# A minibinder against deoxyribose-phosphate aldolase

The target is deoxyribose-phosphate aldolase: MIDHTLLKPNATEDDIRKLCEEAKKYGFASVCVNPAYVALASKLLRGTGVKVCTVVGFPLGATTTTTKVIETRDAIANGATEIDMVINVGALKSGNNALVKRDIEEVVEAARGRAIVKVILETSLLTDEEKVRACLLSKYAGAHFVKTATGFGPGGATVEDVALMRKTVGNEMGVKASGGIRDLKTARAMIDAGATRIGASASVAIVTGSNITKSDY

The starting binder has 65 residues: MSSIYTSNDAFRLLRRLRRLGVIDEEEFEILFDEIVNSSFNDPERLEFLYKLLKSMMEKYEKKNQ

Predicted starting complex, target first:
């Protein structure tokens, strides 16, 4: 249930090789990498059962619908089977529900039959009303998950936000908690609140009980 | 938060009314937007929308029984 994540801009190919080796060793659900590394990760994980997840419209969510669709199609062509797109936060705050929903619908359509779609809300930027509205727009646009944070915003996952998201979307849609999850206690709290996927860079520490002194995600 | 389950019931009815042709695409988008905007902070409006949709479904079902 862990998406083993490395999204920092200075990640090297050797960092990606290490990420993939760790995902195979510990049996993580996926690796989550920037789009430039999808093809490499896909090659390294072929035949292993570990999925390749990447990001779209990341981290700001502020690009055009067409660009998000192109990124999605490119990622899938390179071997991604999970797509974490960022909601258009500005459109949501503007009350432009149609644009928010259209972004998600178009990405879902581009991924249909090939990849699941998770919608990153960037919850630390949103009011509770906006979190609920974004979840409903995501659900009824056909997304498979709602996800808390990019890891690049001012805050990470909270138990309260995960619980609100779970309550809003019901029991059949996925909820992914991400941002600042560095130990087993925190990961378990997110699961108890309703998360069915965890996004973490500290994934090895979570599953082995080790402390990591630094984690970017 | 008080009306989240009512929102999902309202969306279910709305989608069914659209599928059955009782409402057209423009009517669907208007009602969808009103349900979404009411779901967190306007339970009276959400309840009104839910009752309206339920009435439309009941009328269709009577006509087509």
């Amino acid at each position: 249930m862990i998406d083993h994540t490395l999204l920092k801009p200075n990640a090297t190919e050797d960092d990606i090789r290490k990420l993939c080796e760790e995902a195979k060793k510990y049996g993580f659900a996926s690796v989550c990498v920037n789009p430039a590394y999808v093809a490499l990760a896909s090659k390294l994980l072929r035949g292993t059962g570990v999925k390749v997840c990447t990001v779209v419209g990341f981290p700001l969510g502020a690009t055009t619908t067409t660009t998000k669709v192109i990124e999605t199609r490119d990622a899938i062509a390179n071997g991604a089977t999970e797509i974490d797109m960022v909601i258009n936060v500005g459109a949501l705050k503007s009350g432009n529900n149609a644009l928010v929903k259209r972004d998600i619908e178009e990405v879902v359509e581009a991924a249909r039959g090939r990849a699941i779609v998770k919608v990153i809300l960037e919850t630390s930027l949103l009011t509770d009303e906006e979190k609920v509205r974004a979840c409903l727009l995501s659900k009824y646009a056909g997304a498979h998950f709602v996800k808390t944070a990019t890891g690049f915003g001012p805050g990470g996952a909270t138990v309260e936000d995960v619980a609100l998201m779970r309550k809003t979307v019901g029991n059949e849609m996925g909820v992914k908690a991400s941002g600042g999850i560095r130990d087993l206690k925190t990961a378990r709290a997110m699961i108890d609140a309703g998360a069915t996927r965890i996004g973490a860079s500290a994934s090895v520490a979570i599953v082995t009980g080790s402390n990591i002194t630094k984690s970017d995600y | 938060m008080s009306s989240i389950y009512t929102s999902n019931d309202a969306f279910r009815l709305l989608r069914r009314l659209r599928r059955l042709g009782v409402i057209d695409e423009e009517e669907f988008e208007i009602l969808f937007d009103e349900i979404v905007n009411s779901s967190f902070n306007d339970p009276e409006r959400l309840e009104f929308l839910y009752k309206l949709l339920k009435s439309m479904m009941e009328k269709y079902e009577k006509k087509n029984q």

The target site is mostly helical, with Val132, Leu136, Leu137 and Tyr140 among polar residues such as Asn97, Lys101, Glu129, Lys139 and Lys167. The binder meets it with its first two helices and the following loop. Residues numbered 95 and above are the target's, and lower numbers are the binder's.

All structures and binding effects here are inferred by computation, not observed. Each candidate is made from and compared with the reference, the best design so far.

## Both helices and the loop

For the Phe11Leu and Asp33Ser candidate, we'd expect much weaker binding than the starting design's. Phe11 lies against Leu136 and Tyr140, and Asp33 hydrogen-bonds to Asn97. Both side chains shrink and no reliable placement emerges, so I can't apportion blame.

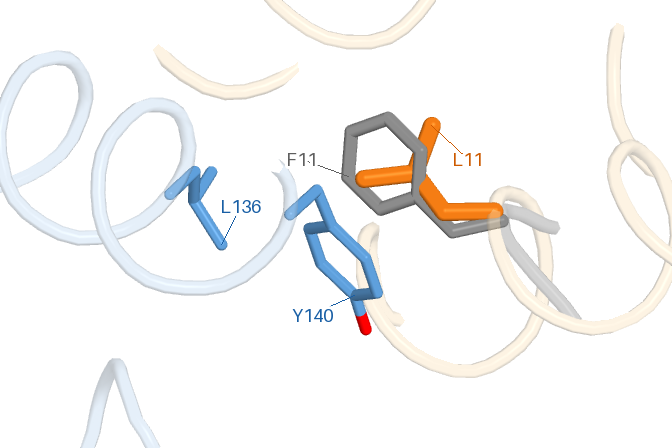
Phe11Leu overlaid on the reference pose by Leu136 and Tyr140, with the old side chain gray, the new orange and target residues blue. The close-ups each come from a single predicted structure, whose polar contacts are dashed; the text counts only contacts that most of the models share.

After Glu29Tyr, Asn37Gln, Phe40Glu and Asn41Asp, binding is predicted to deteriorate. Asn37 normally hydrogen-bonds to Asn97, while the loop's Phe40 covers Asp128, Glu129 and Val132. The new pose is uncertain, but acids at 40 and 41 could repel the target's carboxylates.

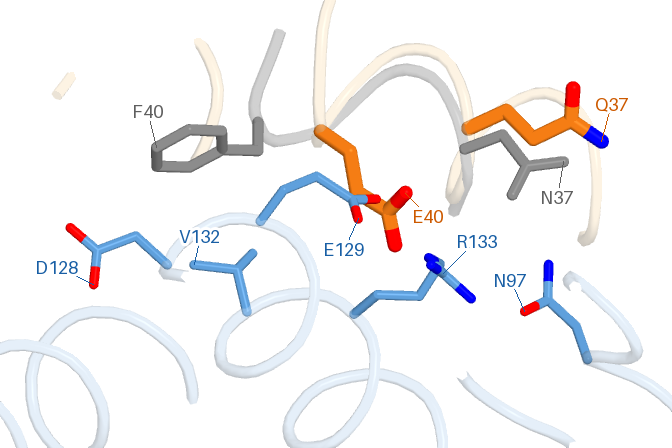
Phe40Glu and Asn37Gln overlaid on the reference pose near Asn97, Asp128, Glu129 and Val132.

Ile4Val, Phe11Tyr, Asn37His and Phe40Val: a far worse binder, by prediction, with no dependable pose. The valines offer less surface where Ile4 meets Lys167 and Thr168 and where Phe40 sits, and histidine may miss Asn97.

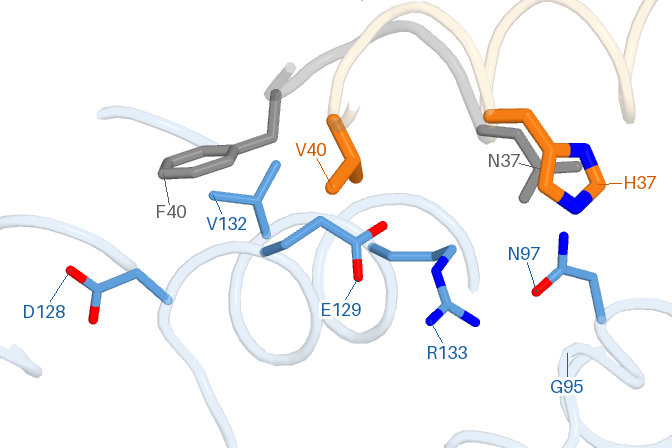
Phe40Val and Asn37His overlaid on the reference pose near Asn97, Glu129 and Val132.

The candidate with Ile4Leu, Phe11Trp, Arg15Asn and Ser39Ala is predicted to outperform the reference. Leu4 keeps Lys167 and Thr168, Trp11 trades Leu136 for Lys101 while retaining Tyr140, and Ala39 grazes Val132 and Leu136. Arg15's contact with Tyr140 and Asn8's bond to Lys139 go, but Ser7 gains hydrogen bonding to Tyr140 and Val36 reaches Asn97. No edit can be credited alone, and all four carry forward.

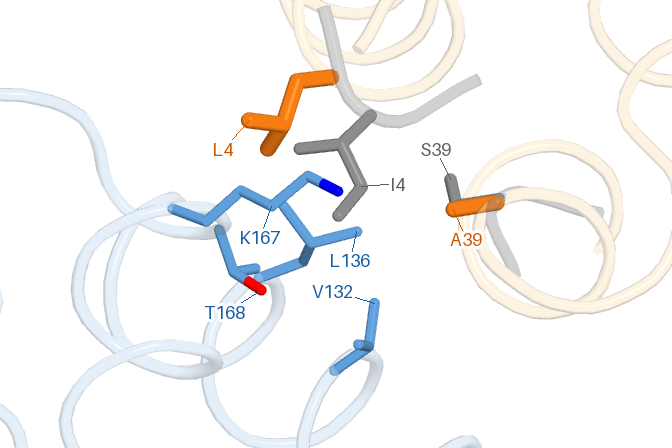
Ile4Leu and Ser39Ala with Val132, Leu136, Lys167 and Thr168.

My guess from the modelling is that Glu29Tyr with Phe32Val greatly weakens binding. Glu29 only skims Ala98, whereas Phe32, on helix 2, spans Lys101, Leu137 and Tyr140. Valine probably cannot fill that space, though the pose is too uncertain to tell.

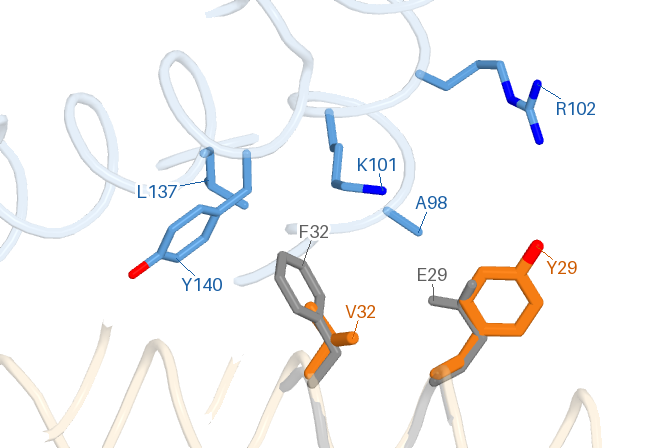
Phe32Val and Glu29Tyr overlaid on the reference pose near Ala98, Lys101, Leu137 and Tyr140.

Modelling suggests that with Leu4Ala, Ser7Asp, Trp11Phe and Phe40Ala the binder loses much of its affinity. No convincing complex forms. The alanines would strip nonpolar surface from both ends of the interface, and aspartate may disturb Ser7's bonding to Tyr140.

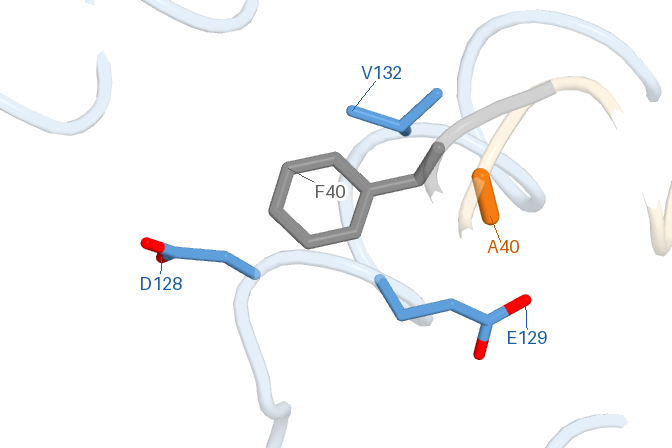
Phe40Ala overlaid on the reference pose by Asp128, Glu129 and Val132.

## The start of helix 1

For Leu4Ile with Asn8Arg, we'd expect far weaker binding. The binder shifts: Ile4 meets Val132 instead of Lys167 and Thr168, and Arg8 bonds to the Lys167 backbone instead of Tyr140. Ser7 also lets go of Tyr140. Since isoleucine reached Lys167 and Thr168 in the starting design, I suspect the long arginine.

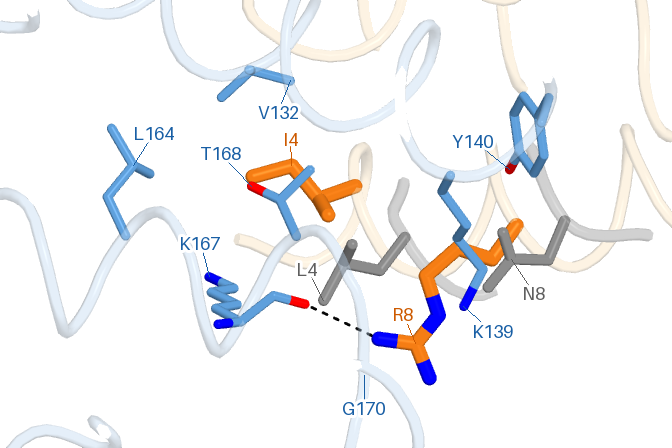
Leu4Ile and Asn8Arg with Val132, Tyr140, Lys167 and Thr168.

## The central patch and its edges

After Asn8Val and Val36Glu, predicted binding deteriorates sharply, leaving no trustworthy pose. Valine cannot make Asn8's side-chain hydrogen bond to Tyr140. Val36 nestles among Asn97, Arg133, Leu137 and Tyr140, where burying a carboxylate may be costly despite the arginine.

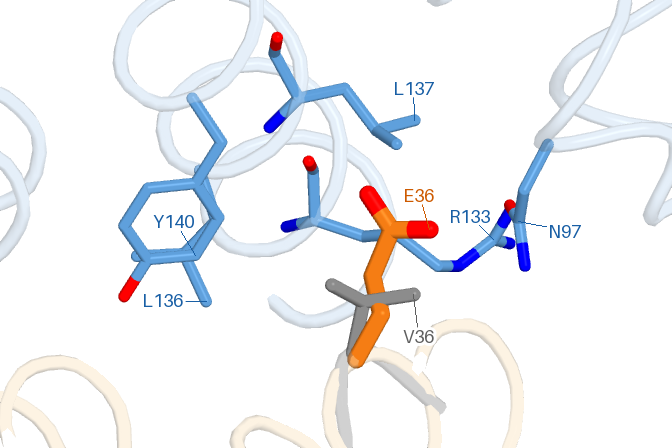
Val36Glu overlaid on the reference pose among Asn97, Arg133, Leu137 and Tyr140.

Phe32Arg and Phe40Ile: a much poorer binder in the model, which cannot place it with confidence. Both contacting rings disappear, and arginine would put positive charge beside Lys101 and the nonpolar Leu137.

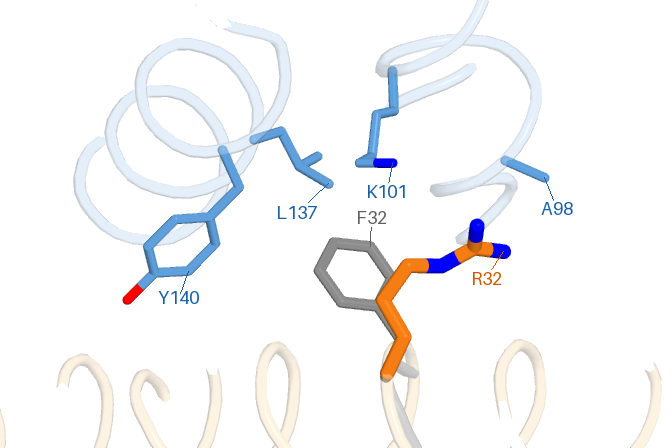
Phe32Arg overlaid on the reference pose by Lys101, Leu137 and Tyr140.

The Asn41Arg candidate is expected to perform on par with the reference. Asn41 rests against Glu129, and arginine makes this a salt bridge. At the loop's edge, competition from water may cancel the benefit. The edit is not kept.

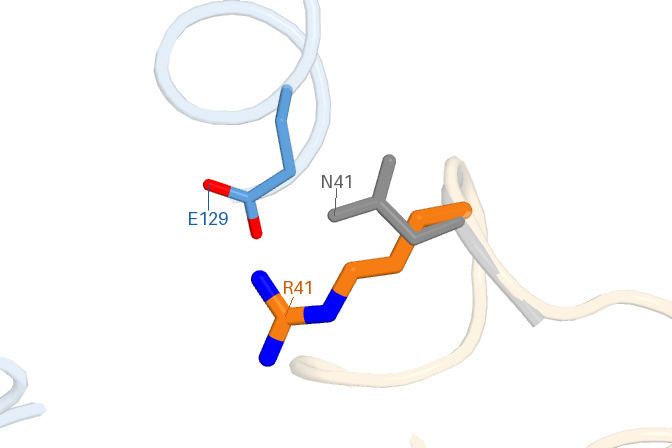
Asn41Arg with Glu129.

My reading of the prediction is that Trp11Leu strengthens binding. Leucine gives up Lys101, regains Leu136 and keeps Tyr140. Ser7 loses its bonding to Tyr140, and Leu4 swaps Thr168 for Val132, but Asn8 recovers Lys139 and settles against Tyr140. The smaller side chain seems to seat helix 1 better, and this becomes the reference. Leu11 also appeared in the first candidate, so Asp33Ser or the different background probably explains that result.

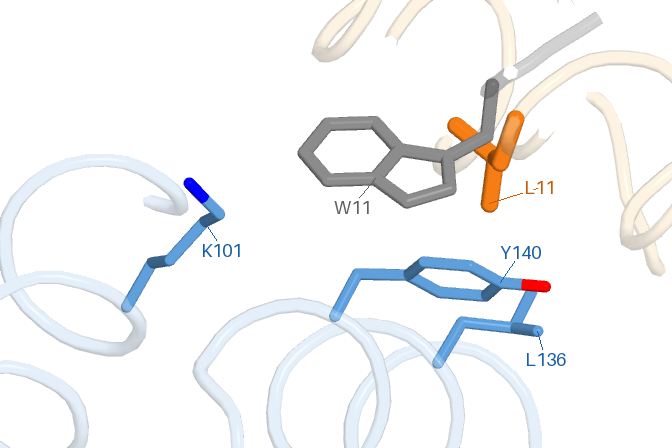
Trp11Leu with Lys101, Leu136 and Tyr140.

## The polar rim

Modelling suggests that Arg12Lys with Asp33Arg costs a great deal of affinity, and the pose becomes unreliable. Lysine preserves Arg12's like charge near Lys139. The more drastic change is at 33, where a long cation replaces Asn97's short partner.

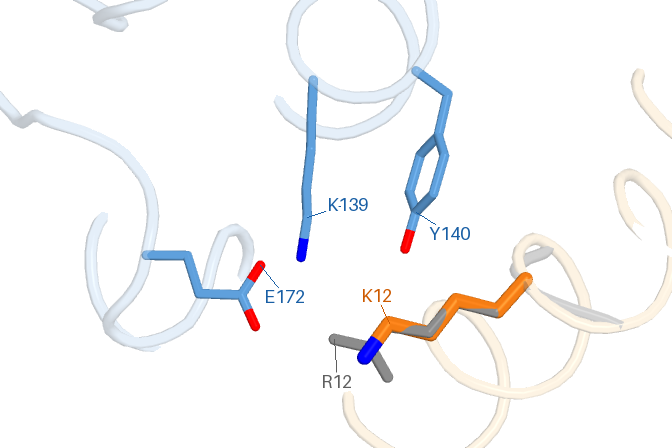
Arg12Lys overlaid on the reference pose near Lys139, Tyr140 and Glu172.

For Asn8Gly with Asp33Asn, we'd expect much weaker binding. Asn33 still bonds to Asn97. Asn8, however, hydrogen-bonds to Lys139, Tyr140 and the Thr168 backbone, whereas glycine merely brushes Tyr140 and may loosen the helix. That points to position 8, without isolating it.

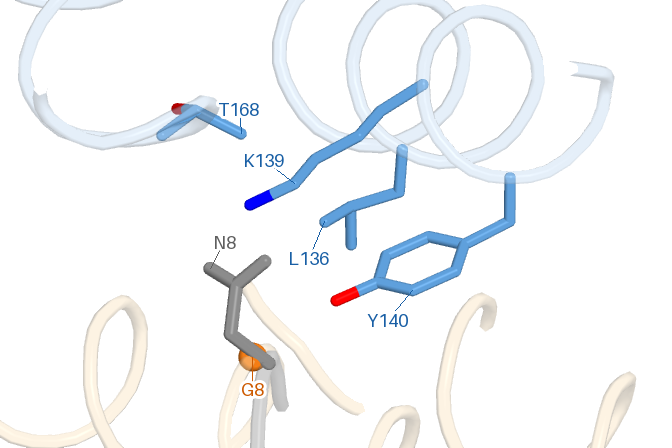
Asn8Gly with Leu136, Lys139, Tyr140 and Thr168.

After Tyr5Glu and Phe28Tyr, predicted binding improves. Phe28 only grazes Lys101, and tyrosine's added hydroxyl hydrogen-bonds to it. Leu4 regains Thr168, while Met1 leaves Lys167. Neither residue at 5 holds a lasting target contact, so the new bond is the likelier cause, though untested alone. Both edits enter the reference.

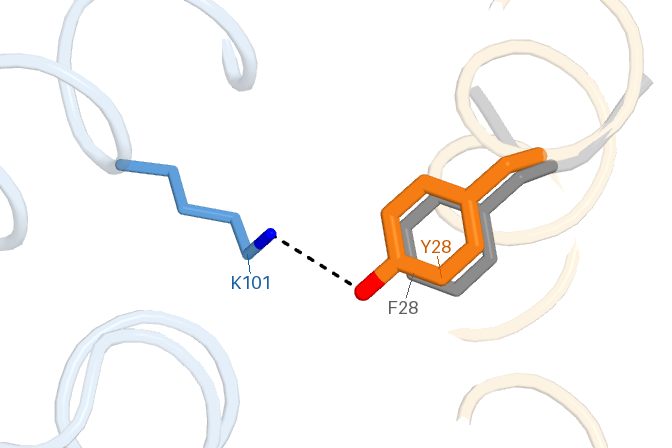
Phe28Tyr with Lys101.

## The ends and centre of the interface

Leu4Glu, Ser7Trp, Arg12Val and Asn41Tyr: a far worse binder, as computed. Trp7 reaches Val132, Leu136 and Thr168, and Tyr41 leans on Glu129. But Glu4 retains only Lys167, Val12 nearly loses Tyr140, Asn8 no longer nestles against that ring, and Leu11 leaves Leu136. The tryptophan may gain its contacts by prying its neighbours away.

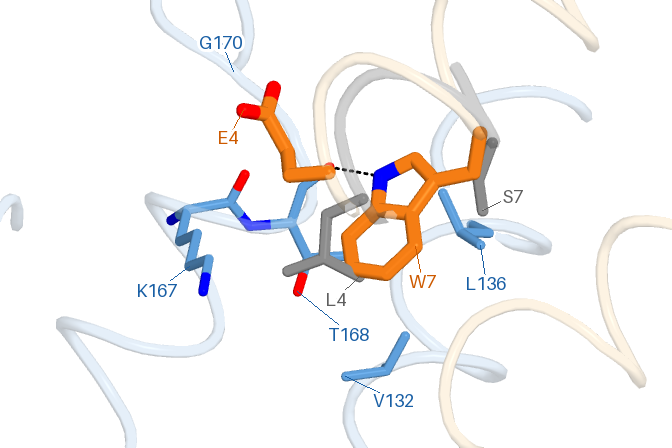
Leu4Glu and Ser7Trp with Val132, Leu136, Lys167 and Thr168.

The candidate with Asn15Gln, Phe32Met, Phe40Pro and Lys51Arg is predicted to perform far worse than the reference. It adopts a different pose, in which none of the edited residues consistently touches the target. Asn15 contributed little contact and Lys51, on helix 3, none, so losing both phenylalanines is the likelier explanation.

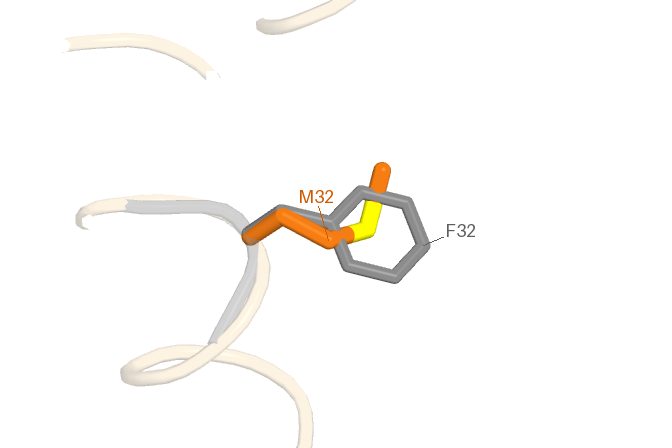
Phe32Met, with the reference laid onto the new pose and no target residue near enough to draw.

## What the target wants

The best design carries Ile4Leu, Tyr5Glu, Phe11Leu, Arg15Asn, Phe28Tyr and Ser39Ala. It is predicted to bind far better than the start, with a confidently modelled interface: MSSLETSNDALRLLNRLRRLGVIDEEEYEILFDEIVNSAFNDPERLEFLYKLLKSMMEKYEKKNQ

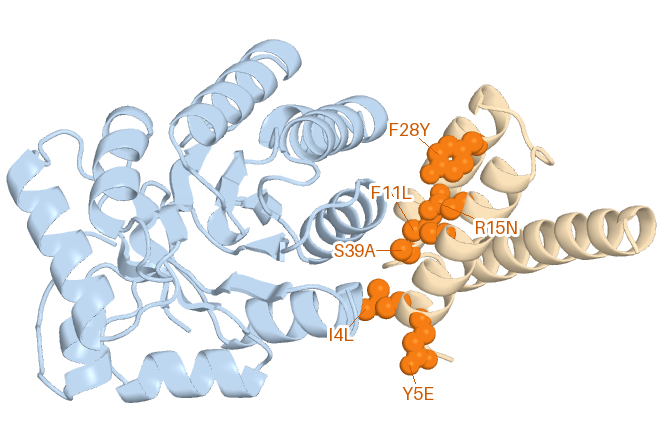
The final complex, with the target pale blue, the binder pale orange and changed side chains as orange spheres.

The predictions favor a nonpolar core around the target's Leu136, Leu137 and Tyr140, supplied by Leu11, Phe32 and Val36. At 11, leucine beats tryptophan in a direct comparison. Leu4 covers Val132, Lys167 and Thr168 at one end, and Phe40 covers Asp128, Glu129 and Val132 at the other.

Around that core they favor well-placed hydrogen bonds: Asn8 to Lys139, Tyr140 and the Thr168 backbone, Tyr28 to Lys101, and Asp33 and Asn37 to Asn97. Arg12 lies against Tyr140 despite the nearby Lys139.

They argue against replacing Asn8, Phe32 or Phe40, shrinking or charging position 4, putting charge at 36 and crowding position 7, although all those changes came with other edits. An extra salt bridge from 41 brings no predicted gain.